The starting design was a nanobody modelled against an acyl carrier protein from Actinomycetes. All structures and binding effects described here were computed, and none was measured.

Target: MNQTQQPSPSRTDGTDGPAGGHPAGGRPTAGAVTGWVLAFLAELLDVSPDEIDPATPLDELGVDSATVLVMCAGLAAEFGIPVRPRDVLDHFTADAVGEHLSAPLPAGV

Starting binder: QLQLVESGGGLVQAGGSMRLSCAASRNTPGSLVGWHRQAPGKQRELVAKILAVITDYADSVKGRFTISRDNTKNTVYLQMNSLKVEDTAVYYCAAYTFAEGRWYWGQGTQVTVSS

Folding the sequences together gives this model.
């Protein structure tokens, strides 16, 4: 990097990320995962993430099986974890996906 | 640490085309990436953004600009067509990584559209 200063972005709808991240190689936080899902839905619906209730079932927001596959690929790429369609389908809100993907693996895995 | 390097800027006549590139130092295909621009004396504005495969644009550039991603090169592009003098600005690539909860910015590339 040939500069130590960066211009601040103008944060608006869809570009605002929720707080939260995780150390490299660790589990993602629930907030980071929920935030990604809300940002994805906001882009899909052309609204602000703040307009989406994270407890709303995803099918009520227009998420179908093809969209779930896109979400799985994006989540896996962003967080470096495997994400299967059932990880979304069985936890079918932004909050539920966040809690599910941030949870520790069961003992004996 | 993620580094973003913009390239492709320069001088172009109105009505012309130009493609900007934003090369990332590591794989970020799930991150939110946007192109922003700042004209002299104006506030920076978002021009286009991409998250996964979903794109969005400022009204002033819809139909003329296209954002795209090539994950094999860790690069996001901004194709700018039908350029106007009003598009003259420094263009910045920015990425928000949800995994780290932070923004990363490139140094910017100048685009100058002459009439």
């Amino acid at each position: 990097m040939n500069q130590t200063q960066q211009p601040s972005p103008s944060r608006t709808d869809g570009t605002d990320g929720p707080a939260g991240g995780h150390p490299a190689g660790g589990r993602p936080t629930a907030g980071a995962v929920t935030g990604w899902v809300l940002a994805f839905l906001a882009e899909l619906l052309d609204v602000s993430p703040d307009e989406i209730d994270p407890a709303t079932p995803l099918d009520e927001l227009g998420v179908d099986s093809a969209t779930v596959l896109v979400m799985c690929a994006g989540l896996a790429a962003e967080f470096g974890i495997p994400v299967r369609p059932r990880d979304v389908l069985d936890h079918f809100t932004a909050d539920a996906v966040g809690e599910h993907l941030s949870a520790p693996l069961p003992a004996g895995v | 640490q993620l580094q973003l390097v913009e390239s492709g800027g320069g001088l172009v006549q109105a009505g012309g085309s130009m493609r900007l590139s934003c090369a990332a130092s590591r794989n970020t295909p799930g991150s939110l990436v946007g192109w922003h621009r700042q004209a002299p004396g104006k506030q920076r504005e978002l021009v286009a953004k991409i998250l996964a495969v979903i794109t969005d644009y400022a009204d002033s550039v819809k139909g003329r600009f296209t954002i795209s991603r090539d994950n094999t090169k860790n690069t996001v592009y901004l194709q700018m067509n039908s350029l106007k003098v009003e598009d003259t600005a420094v263009y910045y690539c920015a990425a928000y990584t949800f995994a780290e909860g932070r923004w990363y910015w490139g140094q910017g590339t100048q685009v100058t559209v002459s009439s």

Numbering is sequential along each chain, without an antibody scheme. The binder's three loops rested mainly on target helices: CDR1 at Trp36, Ala77 and Glu78, CDR2 along the stretch from Trp36 to Asp46, and CDR3 across Gly35, Trp36, Ala39, Glu78 and Phe79. Each variant was compared with the reference, the best design up to that point.

## Isoleucine at 29

With proline 29 to isoleucine, the binder was expected to bind more avidly than the starting design. In CDR1, proline had rested against target Ala77, whereas isoleucine lightly brushed Ala73, Gly74 and Ala77. The pose shifted, bringing binder Ala99 against target Glu78 and taking binder Ala52 off target Phe40, so the benefit may have been partly indirect. This variant became the reference.

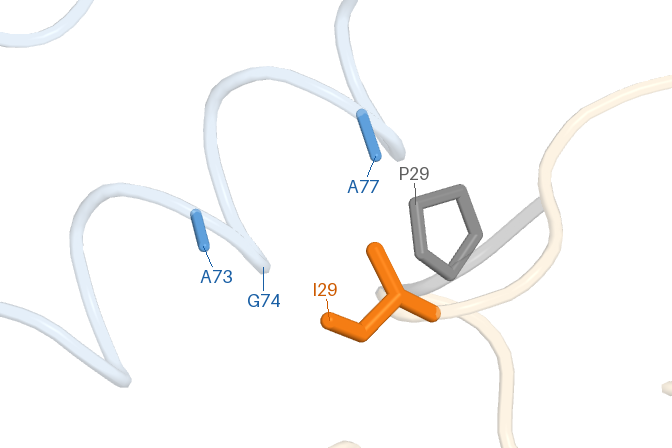
Proline 29 (gray) to isoleucine (orange), with target Ala73, Gly74 and Ala77 (blue). In every panel, a dashed line is a polar contact in that particular model; the description keeps to bonds found in a majority of the models.

## Leucine at 98

Phenylalanine 98 to leucine weakened predicted binding. The CDR3 ring had covered target Gly35, Trp36, Ala39 and Glu78. Leucine kept the backbone hydrogen bond to Glu78 but packed against only Trp36 and Ala39, suggesting that it was too small for this surface.

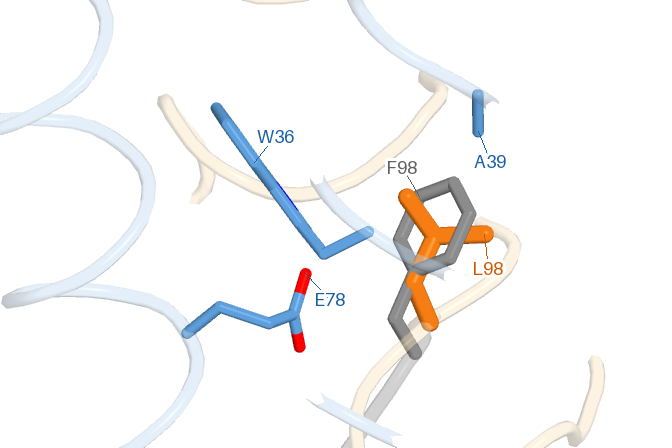
Phenylalanine 98 to leucine, with target Trp36, Ala39 and Glu78.

## Glutamate at 101

A CDR3 replacement, glycine 101 to glutamate, left modelled binding about as it was. Glycine had no consistent contact, and glutamate only grazed target Ala32, finding no partner for its charge.

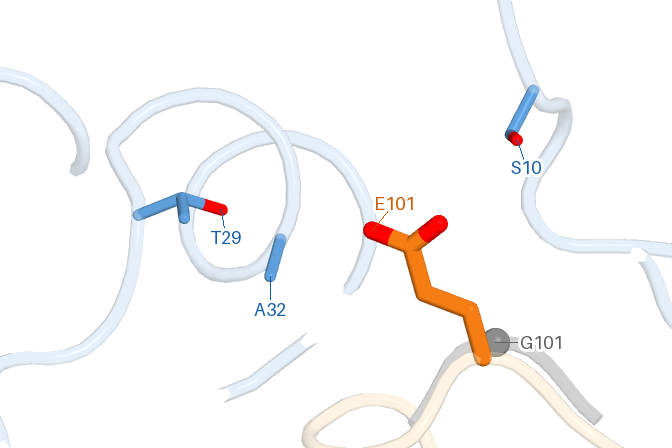
Glycine 101 to glutamate, with target Ser10, Thr29 and Ala32.

## Serine at 27

The asparagine 27 to serine variant was predicted to bind about as well as the reference. The shorter CDR1 side chain lost a faint contact with target Ala77, while binder Ile29 settled against that residue.

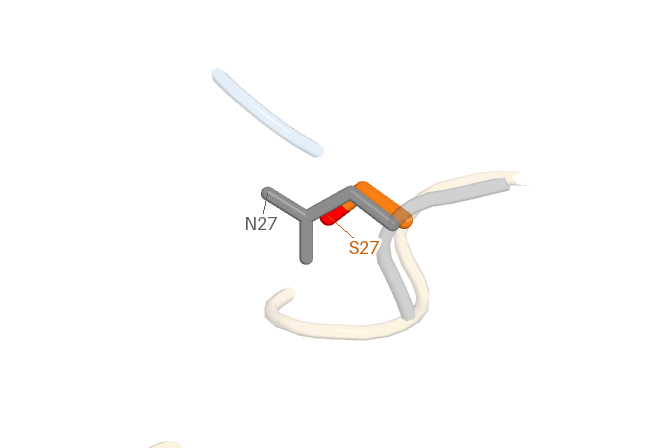
Asparagine 27 to serine, with no target residue near enough to draw.

## Aspartate at 30

Glycine 30 to aspartate yielded a far looser binder in the prediction. Glycine's backbone had hydrogen-bonded to target Trp36. The variant could not be placed reliably, so crowding or repulsion from nearby target Glu78 remained only possible explanations.

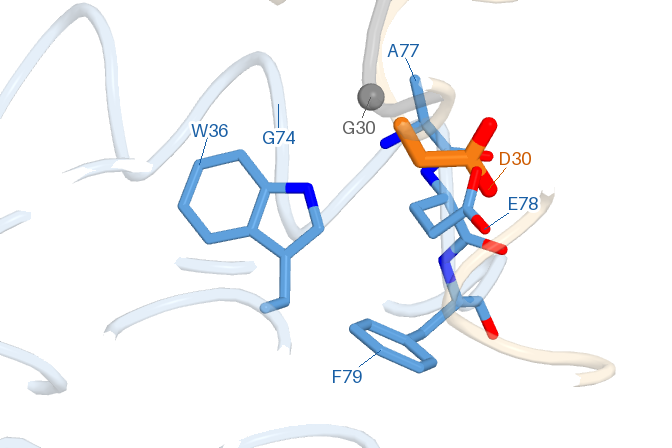
Glycine 30 to aspartate, laid onto the earlier pose, with target Trp36, Ala77 and Glu78.

## Arginine at 30

For predicted binding, glycine 30 to arginine made the binder far inferior to the reference. Again, no trustworthy pose emerged. With both charges faring badly, lack of room at this CDR1 position seemed likelier than repulsion alone.

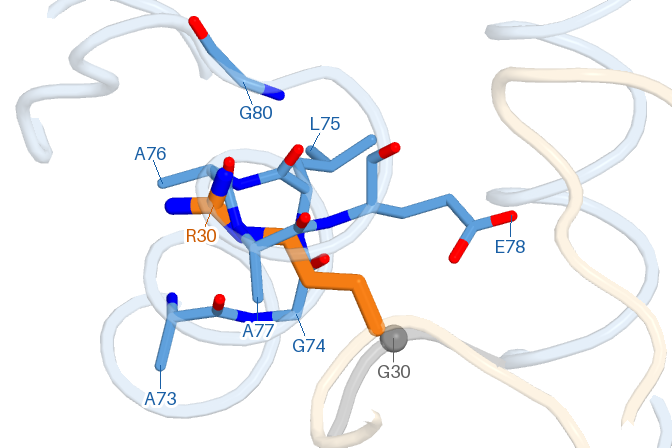
Glycine 30 to arginine, laid onto the earlier pose, with target Gly74, Ala77 and Glu78.

## Methionine at 30

With glycine 30 to methionine, the binder was expected to bind far less avidly than the reference. The backbone hydrogen bond to target Trp36 disappeared, and methionine merely skimmed target Glu78. Since a neutral side chain was also costly, the loop probably depended on glycine's small size or backbone flexibility.

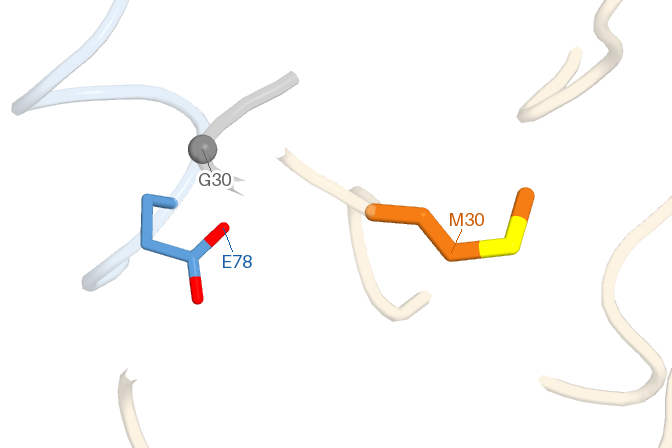
Glycine 30 to methionine, with target Glu78.

## Threonine at 96

Tyrosine 96 to threonine greatly weakened computed binding. Tyrosine had only grazed target Glu78, yet with threonine, which made no lasting contact, the binder adopted a different pose. That small contact did not explain the loss; the ring may have supported the shape of CDR3.

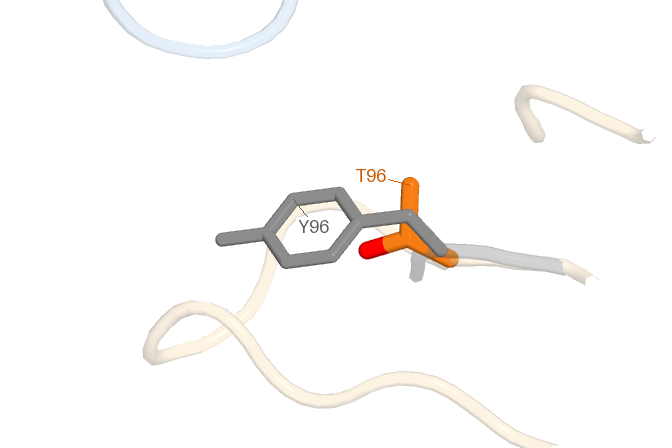
Tyrosine 96 to threonine, with no target residue near enough to draw.

## Arginine at 56

A charge reversal in CDR2, aspartate 56 to arginine, strengthened predicted binding. Aspartate had sat near two other negative charges, target Glu43 and Asp46. Arginine lay against Asp46, formed a salt bridge with it, and hydrogen-bonded to the target backbone at Glu43 and Leu44. Repulsion had apparently become attraction. This variant, retaining binder Ile29, became the reference.

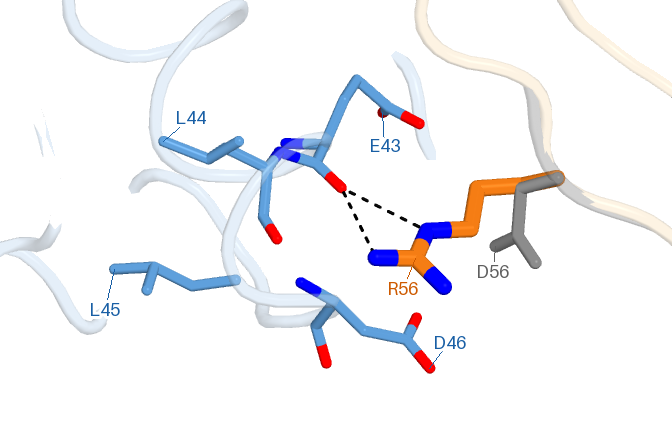
Aspartate 56 to arginine, with target Glu43, Leu44, Leu45 and Asp46.

## Glutamate at 101, with Arg56

On the new reference, the glycine 101 to glutamate variant was predicted to bind about equally well. It traded a glancing contact with target Gly21 for similarly light ones with target Thr12 and Ala32, consistent with a peripheral position.

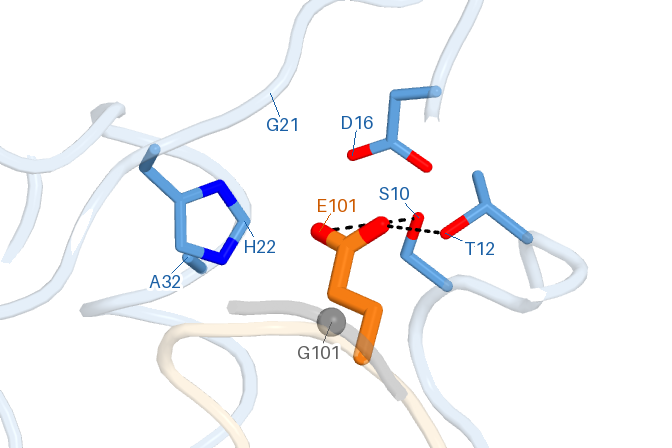
Glycine 101 to glutamate, with target Thr12, Gly21 and Ala32.

## Serine at 99

Alanine 99 to serine yielded a binder modelled as roughly equivalent to the reference. Serine stayed against target Glu78 and Phe79 and added hydrogen bonds to Glu78, but lost alanine's backbone bonds to target Gly21 and His22. These CDR3 gains and losses may have cancelled.

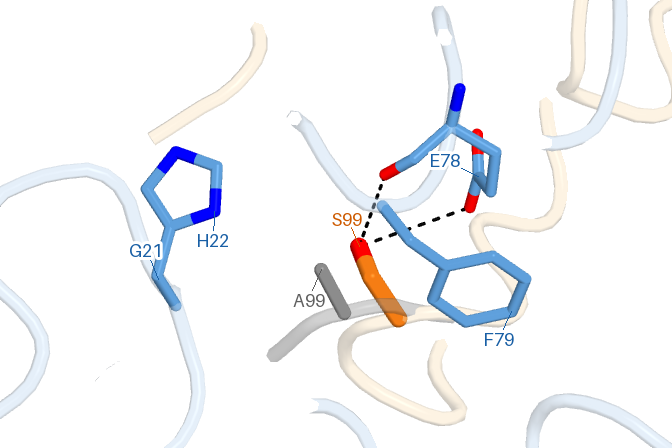
Alanine 99 to serine, with target Gly21, His22, Glu78 and Phe79.

## Valine at 29

In predicted binding, isoleucine 29 to valine left the binder on par with the reference. Isoleucine by now sat against target Ala77, and valine did likewise, so the extra carbon appeared dispensable.

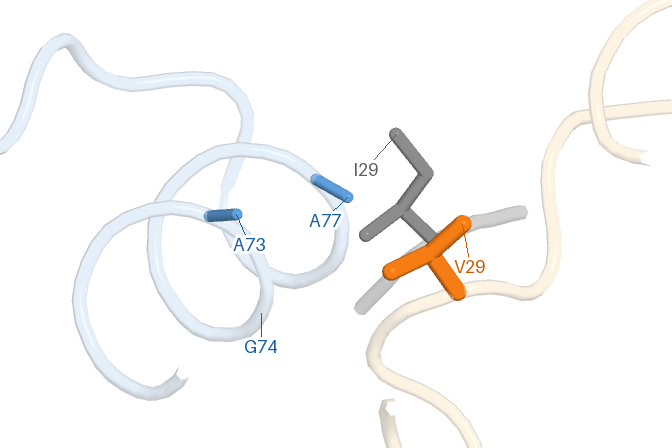
Isoleucine 29 to valine, with target Ala73, Gly74 and Ala77.

## Serine at 103

With tryptophan 103 to serine, the binder was expected to bind about as avidly as the reference. The CDR3 tryptophan had leaned on target Pro7, while serine just brushed target Pro7 and Pro9. Packing against this loop apparently contributed little.

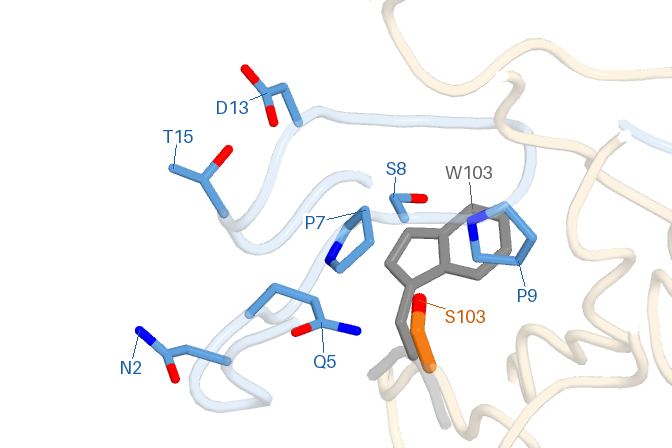
Tryptophan 103 to serine, with target Pro7, Ser8 and Pro9.

## Tyrosine at 54

Isoleucine 54 to tyrosine weakened modelled binding. Both side chains met target Phe40, Glu43 and Leu44, but the bulkier ring seemed to disturb its CDR2 neighbours. Binder Lys49 and Leu51 lost their packing against target Glu43 and Phe40, respectively. Binder Arg56 gained a salt bridge to target Glu43 but lost its hydrogen bond to target Leu44.

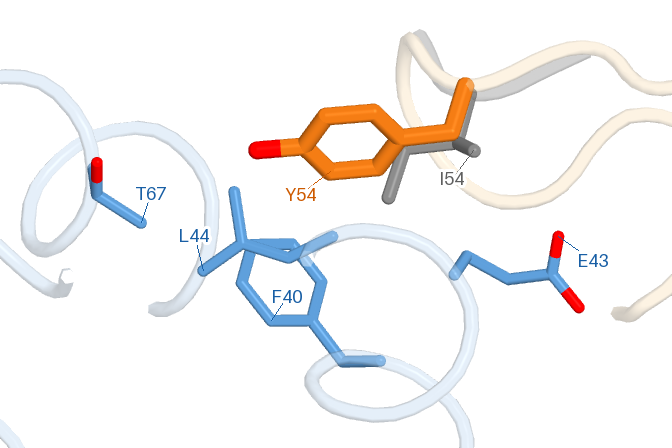
Isoleucine 54 to tyrosine, with target Phe40, Glu43 and Leu44.

## Tyrosine at 56

Another CDR2 replacement, arginine 56 to tyrosine, sharply weakened predicted binding. Tyrosine lay against target Asn2, giving up the salt bridge to target Asp46 and the bonds to the backbone of target Glu43 and Leu44. This suggested that arginine had done more than remove a negative charge, supplying interactions that a neutral ring could not.

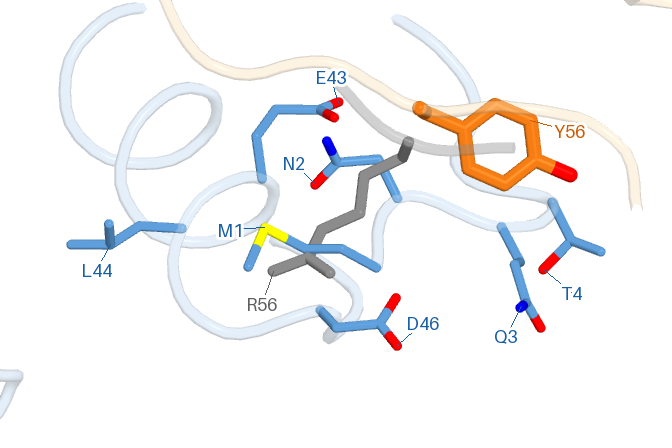
Arginine 56 to tyrosine, with target Asn2, Glu43, Leu44 and Asp46.

## Leucine at 98, with Arg56

The phenylalanine 98 to leucine variant was again predicted to bind worse. Leucine remained against target Trp36 and Ala39 but lost the ring's packing with target Gly35, Glu78 and Phe79. As before, binder Leu51 also came off target Ala39. Seeing this in two backgrounds supported the value of the broad ring.

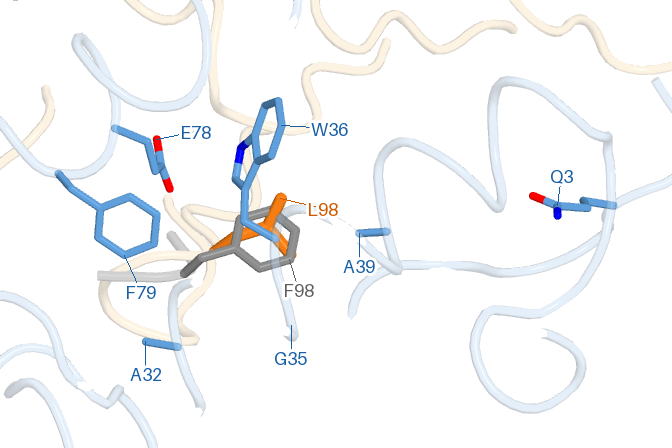
Phenylalanine 98 to leucine, with target Gly35, Trp36, Ala39, Glu78 and Phe79.

## Tyrosine at 29

Isoleucine 29 to tyrosine yielded a tighter binder in the prediction. Where isoleucine had rested on target Ala77 alone, tyrosine spread across target Ala73, Gly74 and Ala77. Such small residues leave a fairly flat helix face, which plausibly suited an aromatic ring. This variant became the reference.

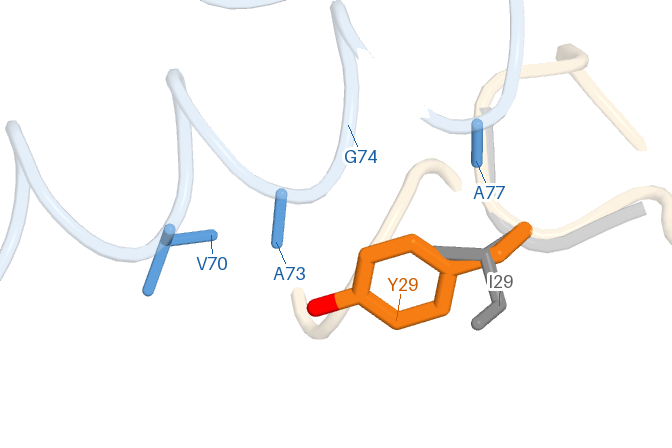
Isoleucine 29 to tyrosine, with target Val70, Ala73, Gly74 and Ala77.

## The final design

The best design carried two replacements, proline 29 to tyrosine and aspartate 56 to arginine. It was predicted to bind far better than the start, with a confidently modelled interface.

Final binder: QLQLVESGGGLVQAGGSMRLSCAASRNTYGSLVGWHRQAPGKQRELVAKILAVITRYADSVKGRFTISRDNTKNTVYLQMNSLKVEDTAVYYCAAYTFAEGRWYWGQGTQVTVSS

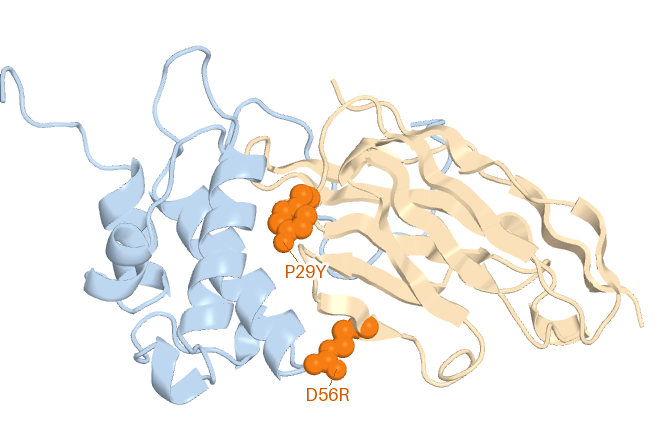
The final complex, with the target pale blue, the binder pale orange, and binder Tyr29 and Arg56 as orange spheres.

The predictions favored broad rings at two binder positions: Tyr29 on the target's Ala73 to Ala77 face, and Phe98 over target Trp36 and its neighbours. At binder position 56, they favored a long, positive hydrogen-bond donor facing target Glu43 and Asp46. Aliphatic binder residues Leu51 and Ile54 covered target Phe40, while binder Lys49 paired with target Glu43 and binder Ser31 hydrogen-bonded to target Glu78, although of these four only Ile54 was varied.

The replacements tried at binder positions 27, 99, 101 and 103 made little difference. Elsewhere, the predictions favored keeping Gly30 and Tyr96, and avoiding a bulky ring at 54, aspartate or tyrosine at 56, and the smaller leucine at 98.